Designing a nanobody against a Kazal-like domain

The target is a Kazal-like domain-containing protein from Allacma fusca.

Target sequence, which may be one domain of the protein: MLSVKILIFYHFMISRLIISLWAQVDESTLFSCKKGFECWENATRVPEPVCSSDNVTFPNPAAMKCERICDPEIQKDYNGACTA

Starting nanobody, numbered sequentially rather than by an antibody scheme: QVQLVESGGGSVQAGGSLRLSCAASGSISSFKAMAWFRQAPGKGREGVAVIPDGTYYADAVKGRFTISQDNAKNTLYLQMNSLKPEDTAMYYCAADDSFSESDDGLLPYTFDYWGQGTQVTVSS

This is the structural model for those sequences.
């Protein structure tokens, strides 16, 4: 028999696991060239998702700007993750 | 919608001065960074000057160019003194609302918003 407190703890544990899995995504696949990835290695890691003009979700504006080193045509489409 | 419109370009003899202006459609005080870039024919766009956070200049223009802003007039300026023929280029105003200390304001990848440009021609 699950109590409300156990359900809240389970939700908290699942949310923590999801966040941890997100943090382990191989971010090197977001960059088209070595310089973009090297830029990202030195960039701020504050989470602030943005959707790019080519419909790629970047972890924050710094990541998208780093990819712009590789592909100068990349622009911000909107704040937040891509919705498609 | 952010719009940036440059003005003040023109032709001048070497040693002369020009003052470029960039009018913004939104409040410029809300941007974390603003900059001037330039692009000579057949070359890439290069940074000239960046504001704020220590105001940076490209080595080629240090001591000759001054970037400034007037929040009341919602305008960014570039005062260009002691102009040389190699300063001939299209000059662009740029702005960004997510600029961070890891960004390089002299590189174009940093900026989301751009003007159409104003031509500066310096004859010898």
């Amino acid at each position: 028999m699950l109590s409300v407190k156990i359900l809240i703890f389970y939700h908290f544990m699942i949310s923590r696991l999801i966040i941890s899995l997100w943090a382990q995504v191989d971010e090197s696949t977001l960059f088209s060239c070595k310089k973009g990835f090297e830029c990202w290695e030195n960039a701020t890691r504050v989470p602030e998702p943005v959707c790019s003009s080519d419909n790629v979700t970047f972890p924050n504006p710094a990541a998208m700007k780093c990819e712009r080193i590789c592909d100068p045509e990349i622009q911000k489409d909107y704040n937040g993750a891509c919705t498609a | 919608q952010v719009q940036l419109v440059e003005s003040g370009g023109g032709s001048v003899q070497a040693g002369g001065s020009l003052r470029l202006s960039c009018a913004a459609s939104g409040s410029i005080s809300s941007f974390k960074a603003m900059a001037w870039f330039r692009q000579a024919p057949g070359k890439g766009r290069e940074g000239v000057a960046v504001i704020p956070d220590g105001t940076y200049y490209a080595d080629a223009v240090k001591g000759r160019f001054t970037i400034s802003q007037d929040n009341a007039k919602n305008t960014l300026y570039l005062q260009m003194n002691s102009l040389k023929p190699e300063d001939t280029a299209m000059y662009y105003c740029a702005a960004d609302d997510s600029f961070s200390e890891s960004d390089d304001g002299l590189l174009p990848y940093t900026f989301d918003y751009w003007g159409q440009g104003t031509q500066v021609t310096v004859s010898s």

All structures and binding outcomes here are computed from models of the complex, and none has been measured.

The first trial puts tryptophan in place of Phe111, in the binder's CDR3 loop. Phe111 makes a backbone hydrogen bond to target Arg68. The mutation is predicted to be beneficial, and the variant becomes the current lead. Trp111 keeps the bond, while binder Ser102 gains one to the backbone of target Thr44. Since the larger ring finds no new partner, it may help by adjusting how the loop sits.

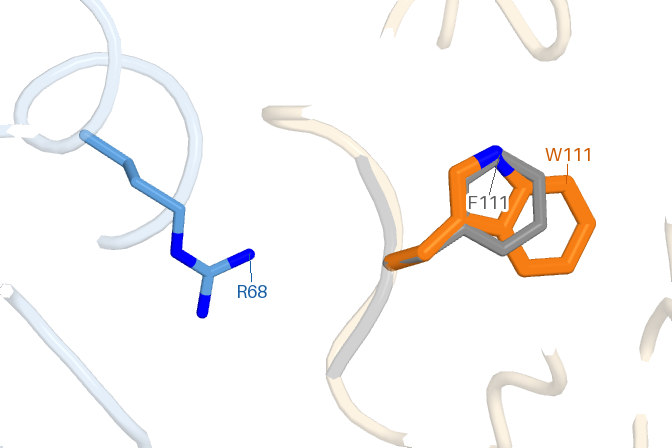
Tryptophan in place of Phe111 beside target Arg68, with the old side chain gray, the new one orange and the target blue. Only one of the repeated predictions is pictured each time, with dashes for its possible hydrogen bonds; the description keeps to bonds found in a majority of the models.

Trial 2 puts tyrosine in place of Phe99, a CDR3 residue that only grazes target Lys65. Predicted binding is weaker, so Phe99 stays. The variant cannot be placed reliably on the target, which leaves the cost of the added hydroxyl unexplained.

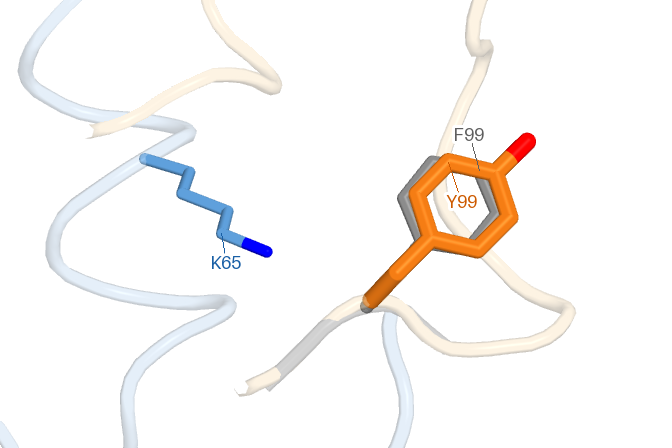
Tyrosine in place of Phe99, with target Lys65.

Trial 3 puts arginine in place of Asp112, which forms a salt bridge from CDR3 to target Arg68. The variant ranks far worse than the current lead and is dropped. No dependable model of the complex emerges, but the likely problem is that an attraction to Arg68 has become a repulsion between positive charges.

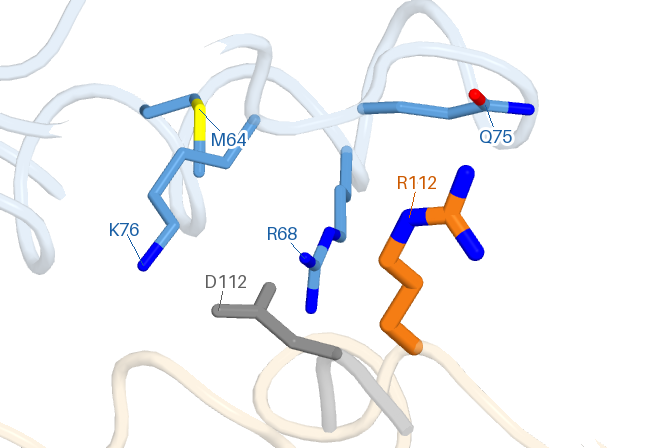
Arginine in place of Asp112, with target Met64, Arg68, Gln75 and Lys76.

Trial 4 makes two CDR3 mutations, tyrosine in place of Ser100 and phenylalanine in place of Asp103. Ser100 brushes target Thr44, and Asp103 has a salt bridge with target Lys65. The predicted effect is positive, and both enter the current lead. Tyr100 lies against target Thr44, Pro61, Ala62 and Lys65 and hydrogen bonds to the backbone of Ala62. Phe103 settles against target Cys39, Ala43, Ala62, Lys65 and Cys66.

Other binder residues adjust. Asp112 gains a salt bridge to target Lys65 and Tyr113 a hydrogen bond to target Lys76, while Ser98 loses its hydrogen bond to Lys65 and Ser102 its contacts with Ala43 and Thr44. Covering a largely nonpolar, mostly helical surface with two rings probably outweighs the lost polar contacts, though neither mutation can be credited separately.

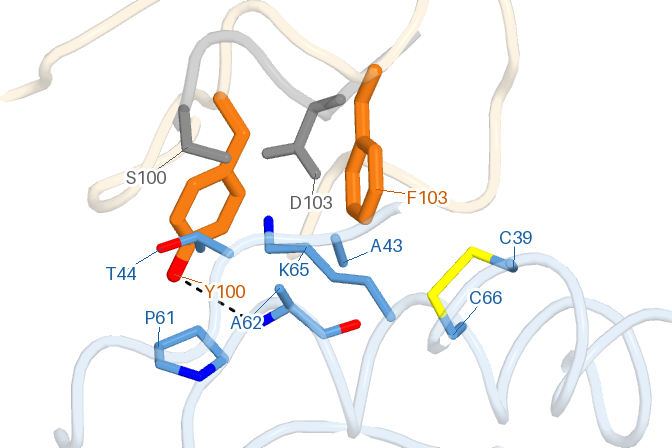
Tyrosine in place of Ser100 and phenylalanine in place of Asp103, with target residues including Cys39, Thr44, Ala62 and Lys65.

Trial 5 puts arginine in place of Asp96 and methionine in place of Phe103, both in CDR3. Asp96 pairs with the charge of target Lys65, and Phe103 covers the patch around target Ala62 and Cys66. Predicted binding is much weaker, and neither mutation is kept. The binding geometry becomes uncertain. Arginine may repel Lys65, and flexible methionine may fill the patch less well than a flat ring, so either could be responsible.

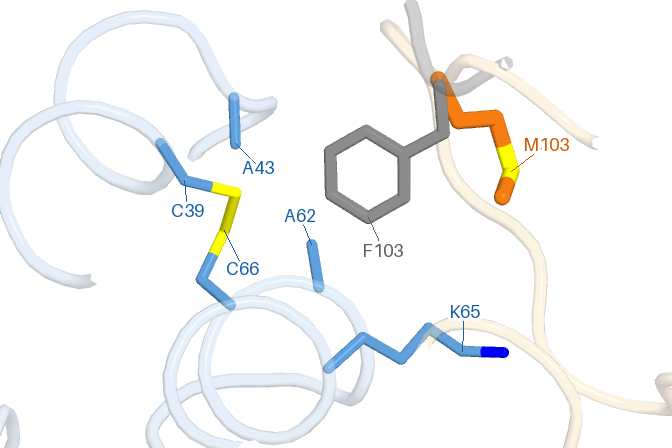
Methionine in place of Phe103, laid onto the earlier design's pose, with target Cys39, Ala43, Ala62, Lys65 and Cys66.

Trial 6 puts aspartate in place of Ser98 and proline in place of Gly105, again in CDR3. Ser98 rests against target Pro61, while Gly105 has no lasting contact with the target. The variant ranks better and becomes the current lead. Asp98 still meets Pro61 but sits near the like charge of target Glu48, and Pro105 finds no regular partner. Binder Tyr100 and Tyr113 lose their hydrogen bonds to the target. These contacts do not explain the gain. One possibility is that exchanging flexible glycine for proline helps hold the loop in its binding shape.

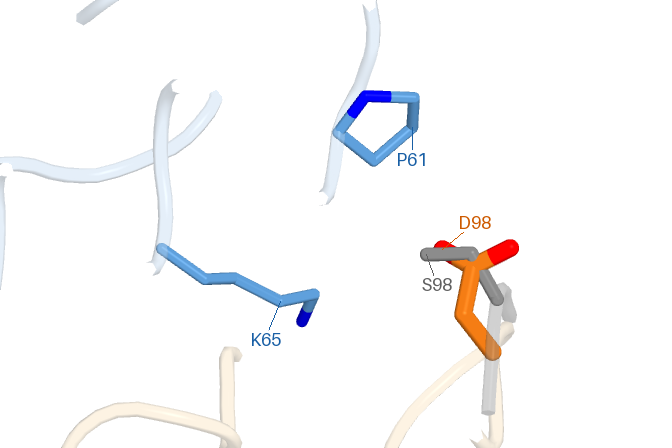
Aspartate in place of Ser98, with target Pro61 and Lys65.

Trial 7 puts aspartate in place of Thr110, a CDR3 residue with a backbone hydrogen bond to target Lys65. The mutation is predicted to be strongly deleterious, and the current lead stands. The backbone bond survives, but binder Asp112 loses its salt bridge to Lys65. Another carboxylate in this acidic loop may disturb the existing charge pairs or be costly to remove from water. A nearby lysine does not guarantee that an acid will help.

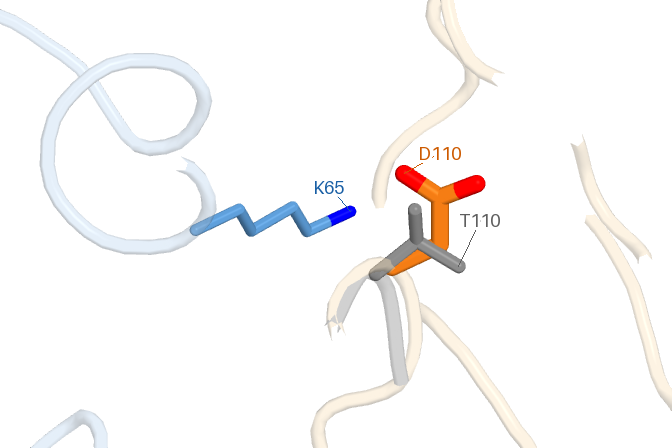
Aspartate in place of Thr110, with target Lys65.

Trial 8 puts asparagine in place of Asp104 and glutamate in place of Leu107. Neither of these CDR3 positions touches the target consistently. The pair is predicted to be about neutral and is not carried forward. The new side chains also stay out of the interface, which probably explains why their changes in charge matter so little.

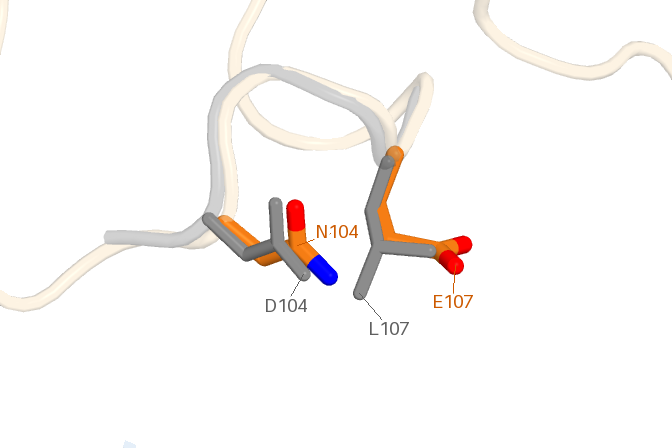
Asparagine in place of Asp104 and glutamate in place of Leu107, with no target residue close enough to draw.

Trial 9 puts serine in place of Tyr100 and glutamate in place of Tyr109. In CDR3, Tyr100 covers target Thr44, Pro61, Ala62 and Lys65, while Tyr109 lies along target Lys65, Arg68 and Ile69 and makes a backbone hydrogen bond to Arg68. The variant ranks far worse, so both tyrosines stay. The modelling settles on no clear arrangement. Removing two rings probably gives up too much buried surface, although their shares cannot be separated.

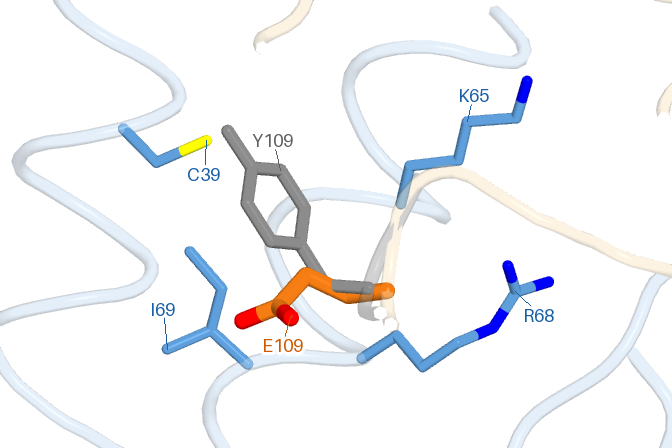
Glutamate in place of Tyr109, with target Cys39, Lys65, Arg68 and Ile69.

Trial 10 puts glutamate in place of Asp97 and serine in place of Tyr109. Asp97, also in CDR3, has a salt bridge with target Lys76, and Tyr109 lies on the target helix at Lys65, Arg68 and Ile69. The predicted effect is strongly negative, and the pair is discarded. Glu97 keeps the bridge, and binder Asp98 gains one to the same lysine. Ser109 retains the backbone bond and the contacts with Arg68 and Ile69 but no longer reaches Lys65, and binder Phe103 leaves target Ala43. Much of the interface persists, so the cost may lie in the smaller area that serine covers, or in the extra length and flexibility of glutamate.

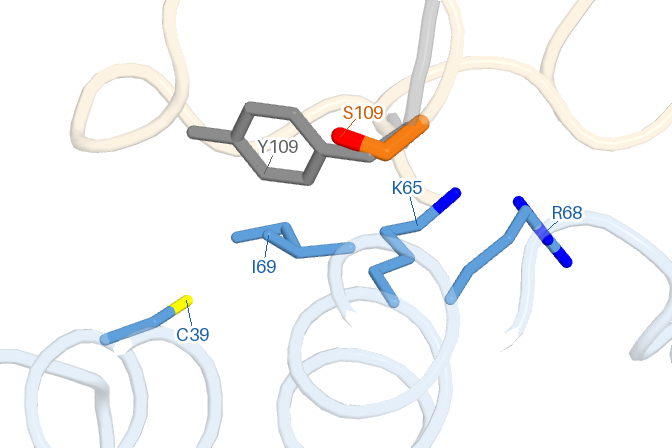
Serine in place of Tyr109, with target Cys39, Lys65, Arg68 and Ile69.

Trial 11 puts glutamate in place of Leu107 and proline in place of Thr110. Leu107 has no regular target partner, and Thr110 makes the backbone hydrogen bond to target Lys65. Predicted binding is stronger, and both mutations join the current lead. Glu107 remains off the interface, and Pro110 keeps the bond. Binder Tyr100 and Tyr109 ease away from Lys65, and Phe103 from target Ala43, so the contacts do not account for the improvement. Proline may fix the backbone in a useful shape. The neutral result with Glu107 in trial 8 fits that reading, but proline is not tested alone.

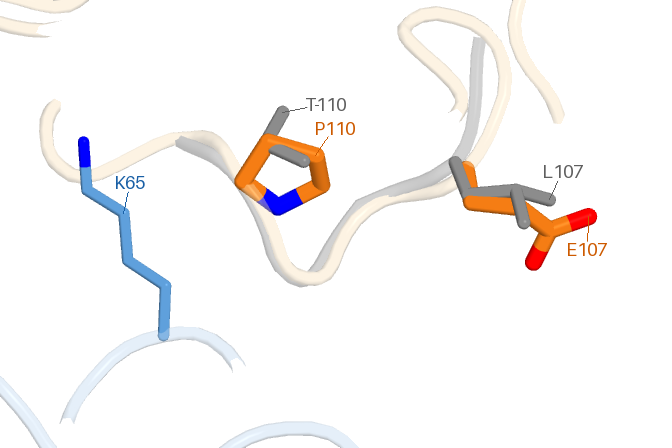
Proline in place of Thr110 and glutamate in place of Leu107, with target Lys65.

Trial 12 puts leucine in place of Ser102 and tyrosine in place of Asp112. Ser102, in CDR3, now rests against target Asn42, and Asp112 pairs with target Arg68. The variant ranks far worse and is set aside. Its position on the target is unresolved. Loss of the salt bridge is a plausible cause, though the bulkier leucine could also crowd Asn42.

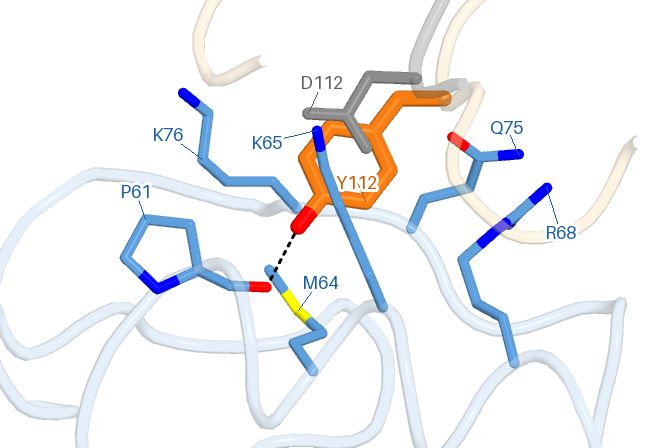
Tyrosine in place of Asp112, with target residues including Met64, Lys65, Arg68 and Lys76.

Trial 13 puts arginine in place of Tyr109 and tyrosine in place of Asp112. Both original residues engage target Arg68, and Tyr109 also touches target Ile69. Predicted binding is much weaker, leaving the current lead unchanged. There is no trustworthy structure to inspect, but the pair removes the acidic partner of Arg68 and adds a positive charge nearby, both probably unfavorable.

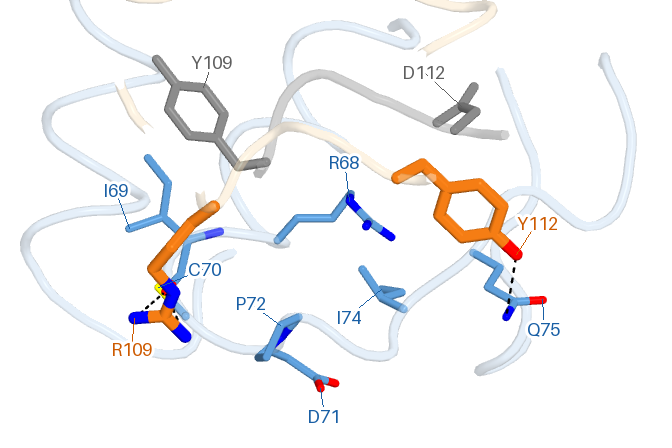
Arginine in place of Tyr109 and tyrosine in place of Asp112, with target Arg68, Ile69 and neighboring residues.

Trial 14 puts tyrosine in place of Asp98 and leucine in place of Tyr109. Asp98 now only skims target Pro61 and Lys65, while Tyr109 lies against target Arg68 and Ile69. The combination is predicted to be strongly deleterious and is not kept. Tyr98 presses against Pro61 and Lys65 and hydrogen bonds to target Lys76. Leu109 keeps the backbone bond to Arg68 and touches Lys65, Arg68 and Ile69. Binder Tyr100 and Asp112 regain contact with Lys65, but Trp111 loses its backbone bond to Arg68. That loss may signal a shifted loop, and it is a reminder that added contacts need not mean a better fit.

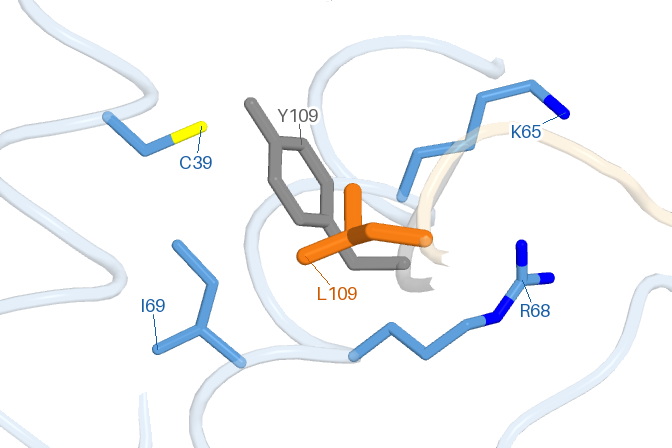
Leucine in place of Tyr109, with target Cys39, Lys65, Arg68 and Ile69.

Trial 15 puts threonine in place of Pro110 and proline in place of Asp112. Pro110 has the backbone bond to target Lys65, and Asp112 the salt bridge to target Arg68. The predicted effect is strongly negative, so the current lead stays. Thr110 keeps its bond, while Pro112 makes a backbone-to-backbone hydrogen bond with target Lys76. Binder Asp98 gains contact with target Pro61 and a salt bridge to Lys76, and Tyr100 returns to Lys65. These gains apparently cannot replace the Arg68 bridge, although moving the proline may also hurt.

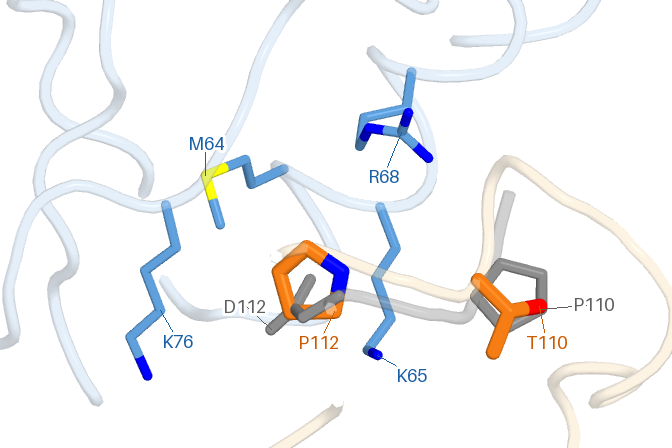
Threonine in place of Pro110 and proline in place of Asp112, with target Met64, Lys65, Arg68 and Lys76.

Trial 16 puts glutamate in place of Tyr109 and leucine in place of Pro110. These neighbors hold the target helix, Tyr109 at Arg68 and Ile69 and Pro110 at Lys65. The variant ranks far worse and is dropped. No convincing complex is obtained. The loss of the aromatic surface, of the backbone restraint, or of both could explain the result.

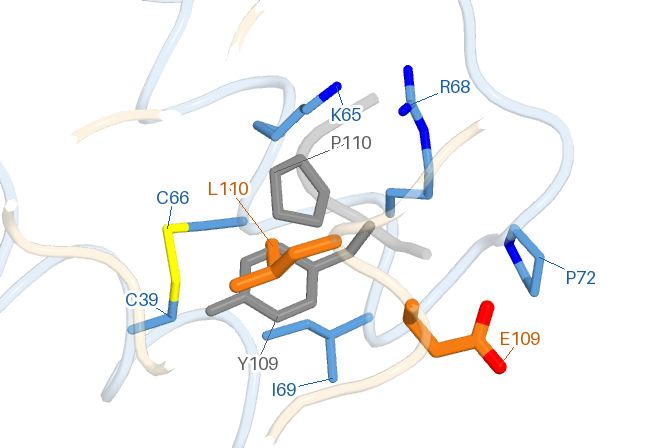
Glutamate in place of Tyr109 and leucine in place of Pro110, with target residues including Lys65, Arg68 and Ile69.

Trial 17 puts leucine in place of Asp112, the salt bridge partner of target Arg68. Predicted binding is much weaker, and aspartate is retained. Leu112 nestles against target Met64, Lys65 and Arg68 but cannot pair with a charge. This single mutation adds no positive charge, so it suggests that losing the acid is costly even without the repulsion proposed in trial 3.

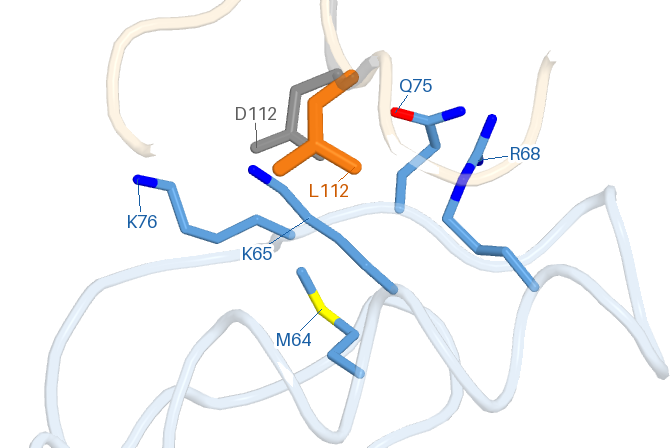
Leucine in place of Asp112, with target Met64, Lys65, Arg68, Gln75 and Lys76.

The best design overall is the one from trial 11, which carries Asp98, Tyr100, Phe103, Pro105, Glu107, Pro110 and Trp111. It ranks far better than the starting nanobody, and its interface is predicted with confidence.

Final sequence: QVQLVESGGGSVQAGGSLRLSCAASGSISSFKAMAWFRQAPGKGREGVAVIPDGTYYADAVKGRFTISQDNAKNTLYLQMNSLKPEDTAMYYCAADDDFYESFDPLEPYPWDYWGQGTQVTVSS

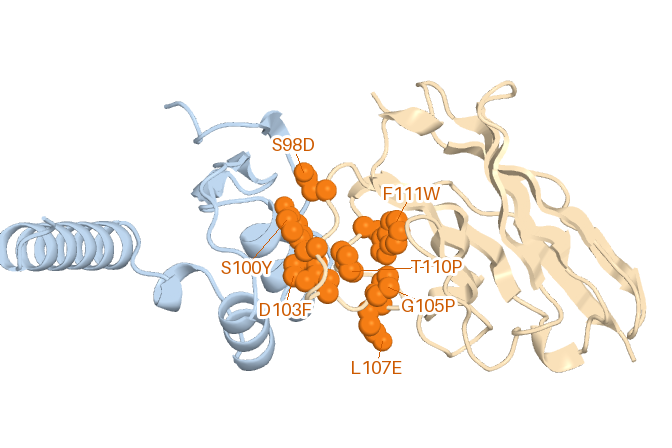
The whole final complex, with the target pale blue, the binder pale orange and the side chains that differ from the start as orange spheres.

The predictions favor a CDR3 that meets this target's positive charges with well-placed acids: binder Asp96 for Lys65, Asp97 for Lys76 and, with the clearest evidence, Asp112 for Arg68. They also favor aromatic rings, with Tyr100 on target Thr44 and Ala62, Phe103 on Cys39, Ala62, Lys65 and Cys66, and Tyr109 on Arg68 and Ile69. Every replacement of Tyr109 ranks far worse, though always alongside a second mutation. Binder Pro110 and Trp111 supply backbone hydrogen bonds to target Lys65 and Arg68, and the small Ser102 sits against target Asn42. Prolines at binder positions 105 and 110 may steady the loop, while positions 104 and 107 appear tolerant.

The predictions argue against replacing binder Asp112 with a basic or uncharged residue, giving up the interface rings, putting aspartate at position 110 or adding a hydroxyl to Phe99. They favor preserving the Arg68 salt bridge and the backbone bonds around it over collecting new contacts elsewhere.